The target is a BlaI/MecI/CopY family transcriptional regulator from Butyrivibrio.

Target sequence: MKSYSLNTREKTIMELLWSSDTGLTSIEMLNKLDDADWNKLNIFRTINSLIDKDLIKVSGFEQYNTQYARRFTYSITQEEYAARLLEAGGLTFRSLGNIAMAMIKNDGDEDEDSREELIESLQEIIDNLKKESSEKNKQER

Starting nanobody, numbered sequentially along the chain: EVQLVESGGGLVQTGDSLRLSCAASGSGVEDYVLAWFRQAPGKQRELVARVSDDESTKYADFAKVRFTISRDTAKQTVYLQMSSLRPEDTAVYYCAVQTPEYEYWGQGTQVTVSS

Predicted complex (target, then binder):
């Protein structure tokens, strides 16, 4: 059974990749992190650990003669990863509405502007759920 | 920089065994992942097997039973022992090193399995 728990280095790399649309080579990751605690070997080991967990994949290559810099991207989205963590904790898709409500209520402030933002966020969630349900029914027809 | 030299290819008959060798040179090779890939005519290059620095291995499904990868850290050499060879194993076999920055491939060695 694969672990969905990530150590600090693994979290850092996943967050970097989830914020990237095109994927990154290891050197590009190093440059973006710009942190003395990262080096080529520990990023390599972190990448290999994430590959073993099926959380990232090779998405392409940058070729130079007989050597190829691997480009990596996520295999699952941040939302998919969060859903897996929730399921491992015993929550299912039937809890989704309650979780969304709790997140929205916890993010809310008590002033009137924050309440209006919360209402708009709730409406967007409702609209998205309705859109997904309509699209699913069309495909089943 | 890493350099790779494959050897051991050739023409064999169905059912034969063959051992491929790949000498890797370069600083730090003992810490890297060594692998074999193959490419049949008209097909894309595919992983056959890989072996990590702690000697853990992974195999493609077609290779799990018939092929064994191993490494000799003192010689910086990776081997692919192939048994019960079949005509569909005919391909150019490439040695590879996966490093933090690059994946390096050798020039390949031809394996041809006649019926």
């Amino acid at each position: 059974m694969k672990s969905y728990s990530l150590n600090t280095r693994e979290k850092t790399i996943m967050e970097l990749l989830w914020s990237s649309d095109t994927g990154l080579t290891s050197i590009e990751m190093l440059n973006k992190l710009d942190d003395a605690d990262w080096n080529k070997l520990n990023i390599f080991r972190t990448i290999n650990s994430l590959i073993d967990k099926d959380l990232i994949k090779v998405s392409g290559f940058e070729q130079y003669n007989t050597q190829y810099a691997r480009r990596f991207t996520y295999s699952i989205t941040q939302e998919e990863y969060a859903a897996r963590l929730l399921e491992a904790g015993g929550l299912t898709f039937r809890s989704l509405g309650n979780i969304a409500m709790a997140m929205i209520k916890n993010d809310g402030d008590e002033d009137e502007d924050s309440r209006e933002e919360l209402i708009e966020s709730l409406q967007e969630i409702i609209d998205n759920l309705k859109k997904e349900s309509s699209e699913k029914n069309k495909q089943e027809r | 920089e890493v350099q790779l030299v494959e050897s051991g290819g050739g023409l064999v008959q169905t059912g034969d065994s063959l051992r491929l060798s790949c000498a890797a040179s370069g600083s730090g090779v003992e810490d890297y992942v060594l692998a074999w890939f193959r490419q049949a005519p008209g097909k894309q290059r595919e992983l056959v097997a890989r072996v990590s620095d702690d000697e853990s291995t992974k195999y493609a499904d077609f290779a799990k039973v018939r092929f064994t990868i191993s490494r000799d850290t003192a010689k910086q050499t990776v081997y692919l022992q192939m048994s019960s060879l079949r005509p569909e194993d005919t391909a150019v076999y490439y040695c590879a090193v996966q490093t933090p920055e690059y994946e390096y491939w050798g020039q390949g060695t031809q394996v041809t399995v006649s019926s």

All structures and outcomes here are computed predictions, untested by experiment.

Q: In round 1, would Tyr32Val + Tyr102Arg be expected to raise or lower binding? The binder's Tyr32 grazes target Phe44, and its Tyr102, in CDR3, rests against target Gln67, Tyr68 and Ala69.

A: Lower it, most likely. The variant cannot be placed reliably, so neither mutation can be singled out. The starting design remains the current lead.

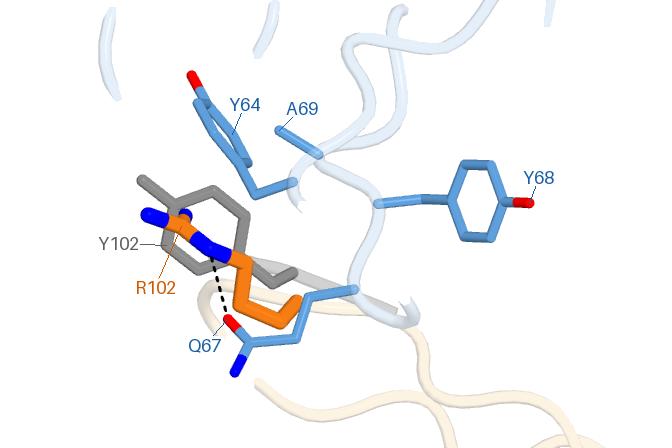
Tyr102Arg beside target Tyr64, Gln67, Tyr68 and Ala69, with the old side chain gray, the new one orange and the target blue. Each close-up shows one of several predicted models, with close polar atoms joined by dashes; the text counts only contacts that most of the models share.

Q: Is predicted binding lower or higher after Arg50Leu + Tyr104Leu? Arg50, in CDR2, brushes target Asn48, while Tyr104 lies against target Gln67 and hydrogen-bonds to it.

A: Lower, with no dependable binding position. Leucine's side chain cannot hydrogen-bond, which may matter beside these polar residues.

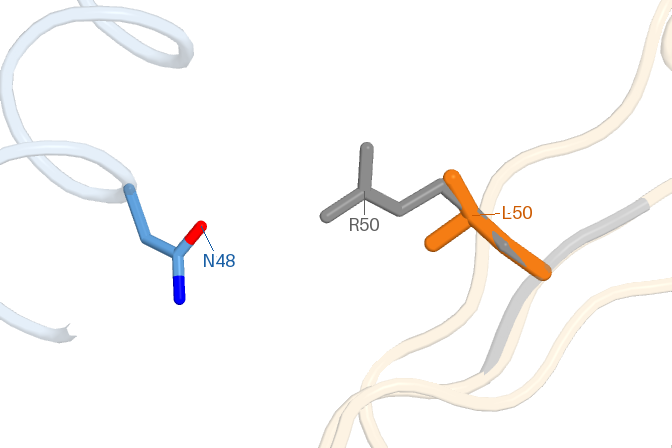
Arg50Leu, overlaid on the earlier pose, near target Asn48.

Q: Suppose we introduce Thr99Gln + Tyr102Arg. Thr99 only skims target Phe44 and Arg70, and Tyr102 covers target residues 67 to 69. What happens to predicted binding?

A: It decreases, and the pose is uncertain. Arg102 is shared with round 1, suggesting that a flexible, charged chain replaces the ring poorly, though it is never tested alone.

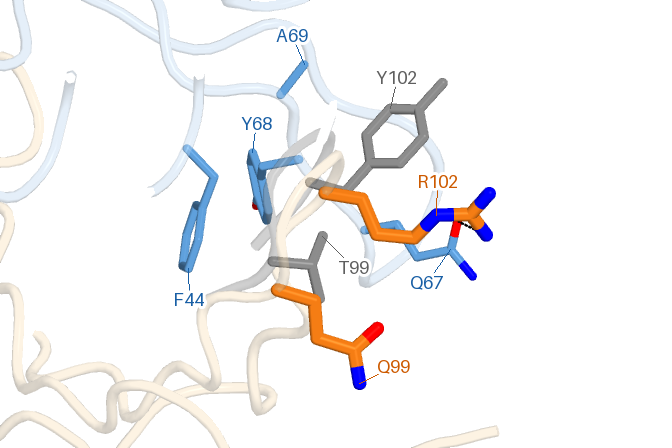
Thr99Gln + Tyr102Arg with target Phe44, Gln67, Tyr68 and Ala69.

Q: Does Tyr32Arg + Pro100Arg help or hurt predicted binding? Tyr32 is at the fringe, while Pro100 meets target Lys40 and Phe44 and hydrogen-bonds through its backbone to target Ser26.

A: It hurts, and no clear pose emerges. Added positive charge may be unwelcome near the target's Lys40 and Arg45.

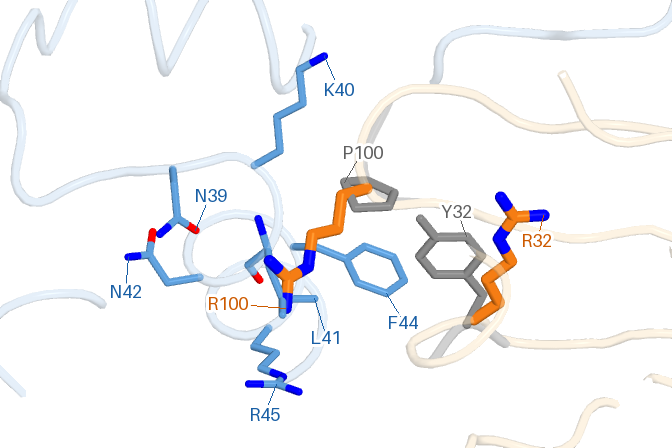
Tyr32Arg + Pro100Arg, overlaid on the earlier pose, near target Lys40, Phe44 and Arg45.

Q: Would Lys58Asn + Tyr102Ile be expected to raise or lower binding? Lys58, in CDR2, lightly touches target Asp52, and Tyr102 sits on target residues 67 to 69.

A: Lower it, most likely. The placement is too uncertain to read contacts, but losing either the ring or a positive charge near aspartate could be responsible.

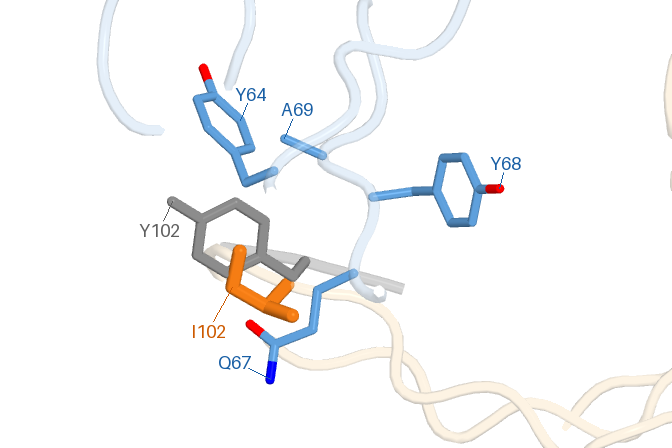
Tyr102Ile beside target Tyr64, Gln67, Tyr68 and Ala69.

Q: Is predicted binding lower or higher after Val33Asn + Tyr102Trp? Val33, in CDR1, leans on target Phe44, and Tyr102 on target residues 67 to 69.

A: Higher, and this becomes the current lead. Asn33 keeps Phe44 and adds a hydrogen bond to target Asn48. Trp102 keeps the old contacts, and its larger ring also reaches target Tyr64. Either gain could explain the result.

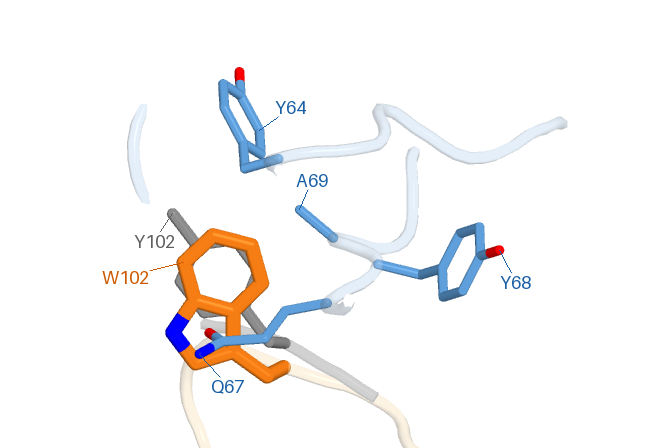
Tyr102Trp beside target Tyr64, Gln67, Tyr68 and Ala69.

Q: Suppose we introduce Glu103Gln. Glu103 lies against target Arg70 and shares a backbone-to-backbone hydrogen bond with target Tyr68. What happens to predicted binding?

A: It increases, and the mutation joins the current lead. Gln103 preserves both interactions and adds contact with target Phe61. A neutral amide probably sits more comfortably against that ring than a carboxylate does.

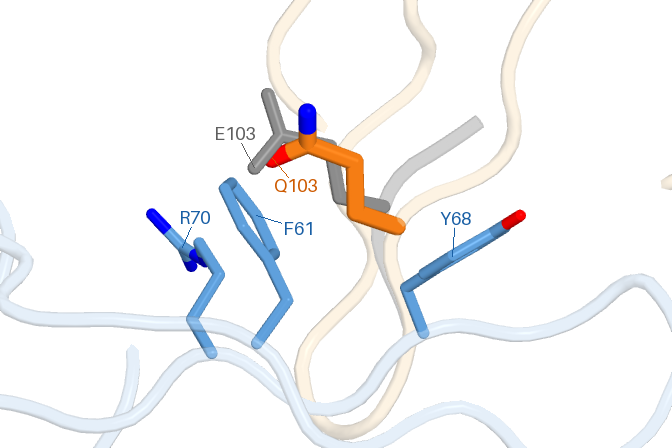
Glu103Gln with target Phe61, Tyr68 and Arg70.

Q: Does Thr99Ser + Pro100Phe help or hurt predicted binding? Thr99 makes only glancing contact, and Pro100 touches target Ser26, Lys40 and Phe44.

A: Neither, so the current lead stands. Ser99 stays marginal. Phe100 keeps proline's interactions and spreads onto target Ile27, Leu30 and Ile43, but binder Glu101 loses its salt bridge to Lys40. Gain and loss may cancel.

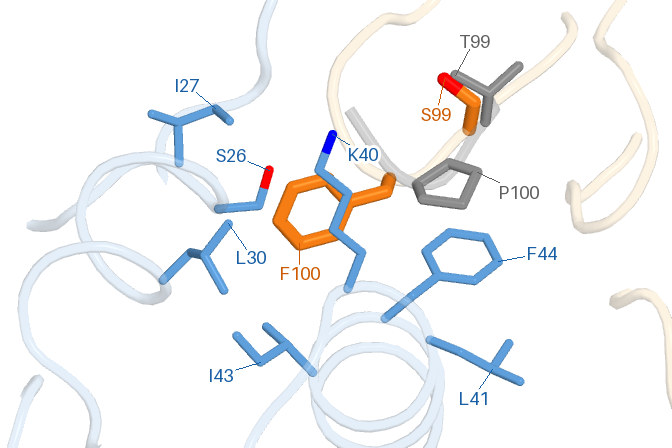
Thr99Ser + Pro100Phe with target Ile27, Leu30, Lys40, Ile43 and Phe44.

Q: Would Glu101Lys + Gln103Val be expected to raise or lower binding? Glu101 touches target Ile27 and pairs with target Lys40, while Gln103 meets target Phe61, Tyr68 and Arg70.

A: Lower it, most likely, and sharply. Val103 retains its contacts and Lys101 keeps Ile27, but the salt bridge gives way to like charges. Binder Phe37 gains target Phe61, yet Tyr104 lets go of target Gln67, and Trp105 of target Tyr68. Repulsion or a shifted loop could be the cause.

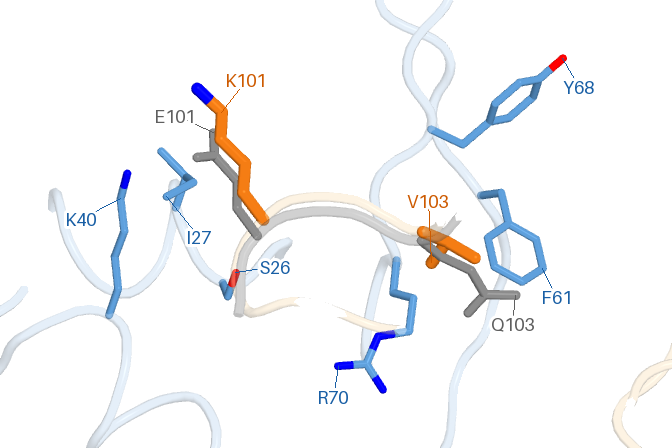
Glu101Lys + Gln103Val with target Ile27, Lys40, Phe61, Tyr68 and Arg70.

Q: Is predicted binding lower or higher after Ser56Lys + Lys58Tyr? In CDR2 of the current lead, Ser56 grazes target Asp52 and Lys58 forms a salt bridge with target Asp54.

A: Lower. Lys56 gains a salt bridge to Asp52, while Tyr58 touches target Ile51 and Asp52 and hydrogen-bonds to Asp54. These additions do not explain the decline, though the original charge pair may be worth more.

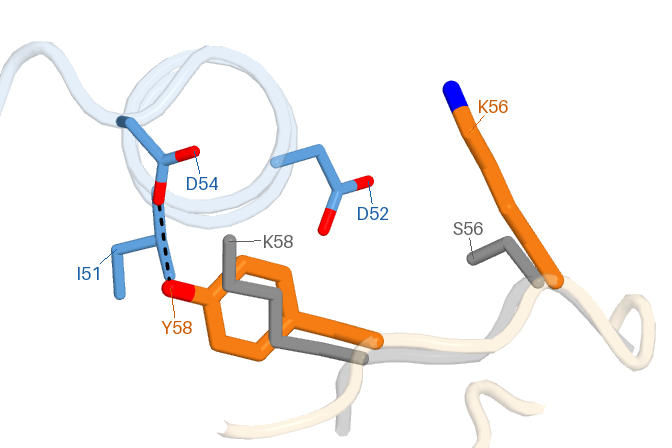
Ser56Lys + Lys58Tyr with target Ile51, Asp52 and Asp54.

Q: Suppose we introduce Tyr32Trp + Pro100Phe. Tyr32 brushes target Phe44, and Pro100 touches target Ser26, Lys40 and Phe44. What happens to predicted binding?

A: It increases, and both mutations enter the current lead. Phe100 again covers the hydrophobic patch of Ile27, Leu30, Ile43 and Phe44. Binder Glu101 loses its salt bridge, and Trp105 its contact with target Phe61. Trp32 has no lasting target contact, so the contacts leave the difference from round 8 unexplained; it may act indirectly on loop shape.

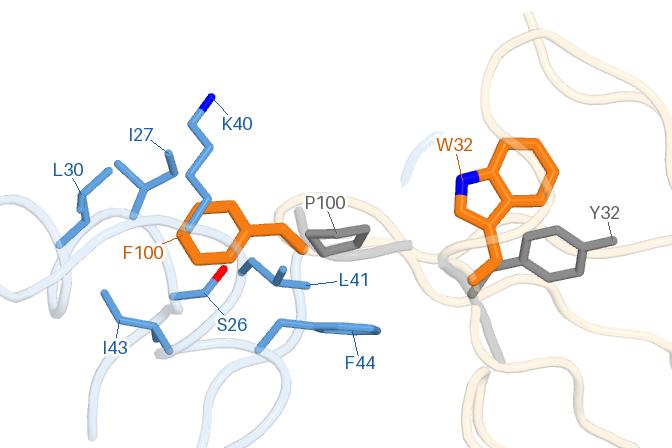
Tyr32Trp + Pro100Phe with target Ile27, Leu30, Lys40, Ile43 and Phe44.

Q: Does Phe100Tyr + Trp102His help or hurt predicted binding? Phe100 occupies that hydrophobic patch, and Trp102 spans target Tyr64 and residues 67 to 69.

A: It hurts badly. Tyr100 loses Ile27, and His102 loses Tyr64 while gaining a hydrogen bond to Gln67. Both rings are more polar than before, which probably suits these surfaces less.

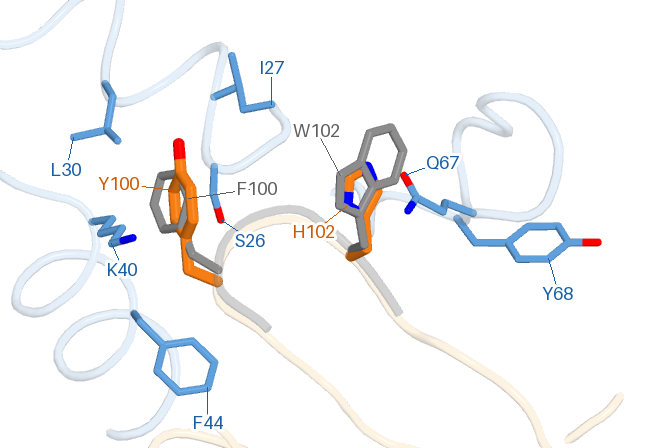
Phe100Tyr + Trp102His with target Ile27, Leu30, Phe44, Gln67 and Tyr68.

Q: Would Gln98Leu + Phe100Tyr be expected to raise or lower binding? Gln98 rests on target Arg70 and hydrogen-bonds to it, and Phe100 sits in the hydrophobic patch.

A: Lower it, most likely by a lot, with no trustworthy pose. Leucine cannot supply that hydrogen bond, and Tyr100 now appears in a second steep decline, but neither is isolated.

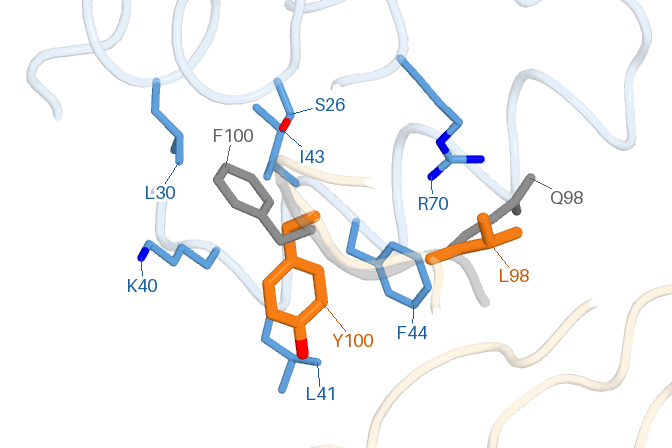
Gln98Leu + Phe100Tyr with target Leu30, Ile43, Phe44 and Arg70.

Q: Is predicted binding lower or higher after Trp102Met? Trp102 lies across target Tyr64, Gln67, Tyr68 and Ala69.

A: Much lower. Met102 touches the same residues, so the list of neighbours cannot explain it. A broad, rigid ring probably fits here in a way a flexible chain cannot, consistent with the arginine, isoleucine and histidine variants.

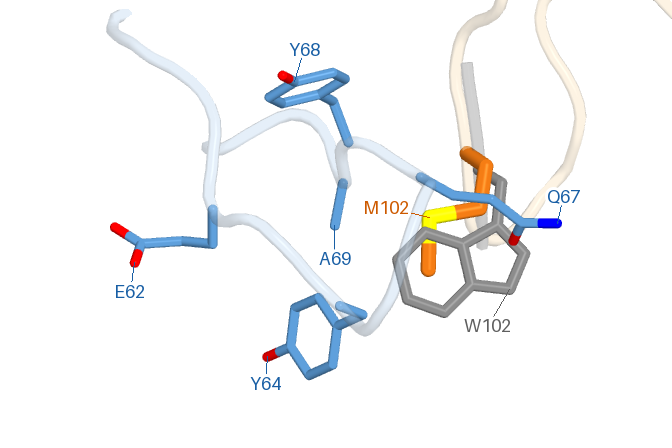
Trp102Met beside target Tyr64, Gln67, Tyr68 and Ala69.

Q: Suppose we introduce Thr99Ser, where threonine skims target Phe44 and Arg70. What happens to predicted binding?

A: It stays put, as does the current lead. Serine makes the same faint contacts, so the methyl group appears dispensable.

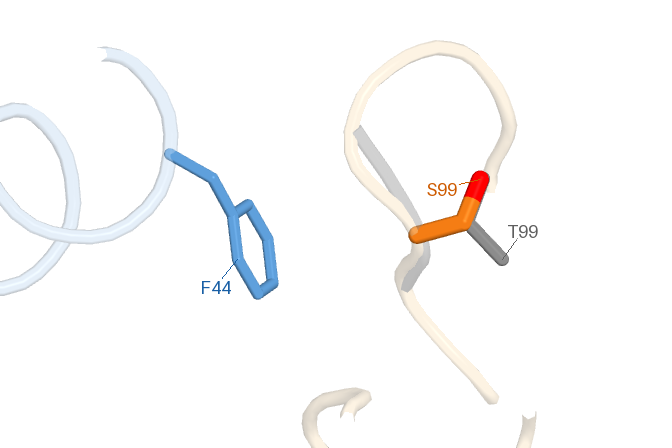
Thr99Ser near target Phe44.

The best design overall comes from round 11 and carries Tyr32Trp + Val33Asn + Pro100Phe + Tyr102Trp + Glu103Gln. It is predicted to bind far better than the start, with a confidently modelled interface.

Final sequence: EVQLVESGGGLVQTGDSLRLSCAASGSGVEDWNLAWFRQAPGKQRELVARVSDDESTKYADFAKVRFTISRDTAKQTVYLQMSSLRPEDTAVYYCAVQTFEWQYWGQGTQVTVSS

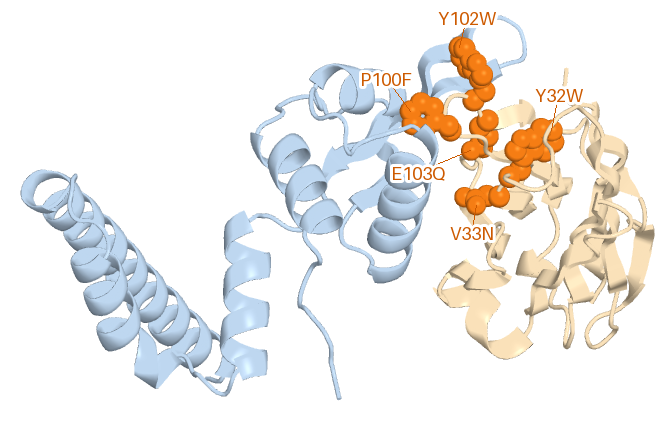
The final complex, with the target pale blue, the binder pale orange and the mutated side chains as orange spheres.

The predictions favor an interface carried by CDR3: phenylalanine at 100 on the target's Ile27, Leu30, Ile43 and Phe44, tryptophan at 102 across its Tyr64 to Ala69 stretch, and neutral glutamine at 103 beside its Phe61. Polar support comes from binder Asn33, Gln98 and Tyr104, hydrogen-bonding to target Asn48, Arg70 and Gln67. Binder Arg50, Asp53 and Lys58 pair with the opposite charges of target Asp52, Arg45 and Asp54.

They disfavor smaller or flexible side chains at 102 and, on the evidence of paired mutations only, tyrosine at 100, positive charge at 100 or 101, and leucine in place of the polar anchors.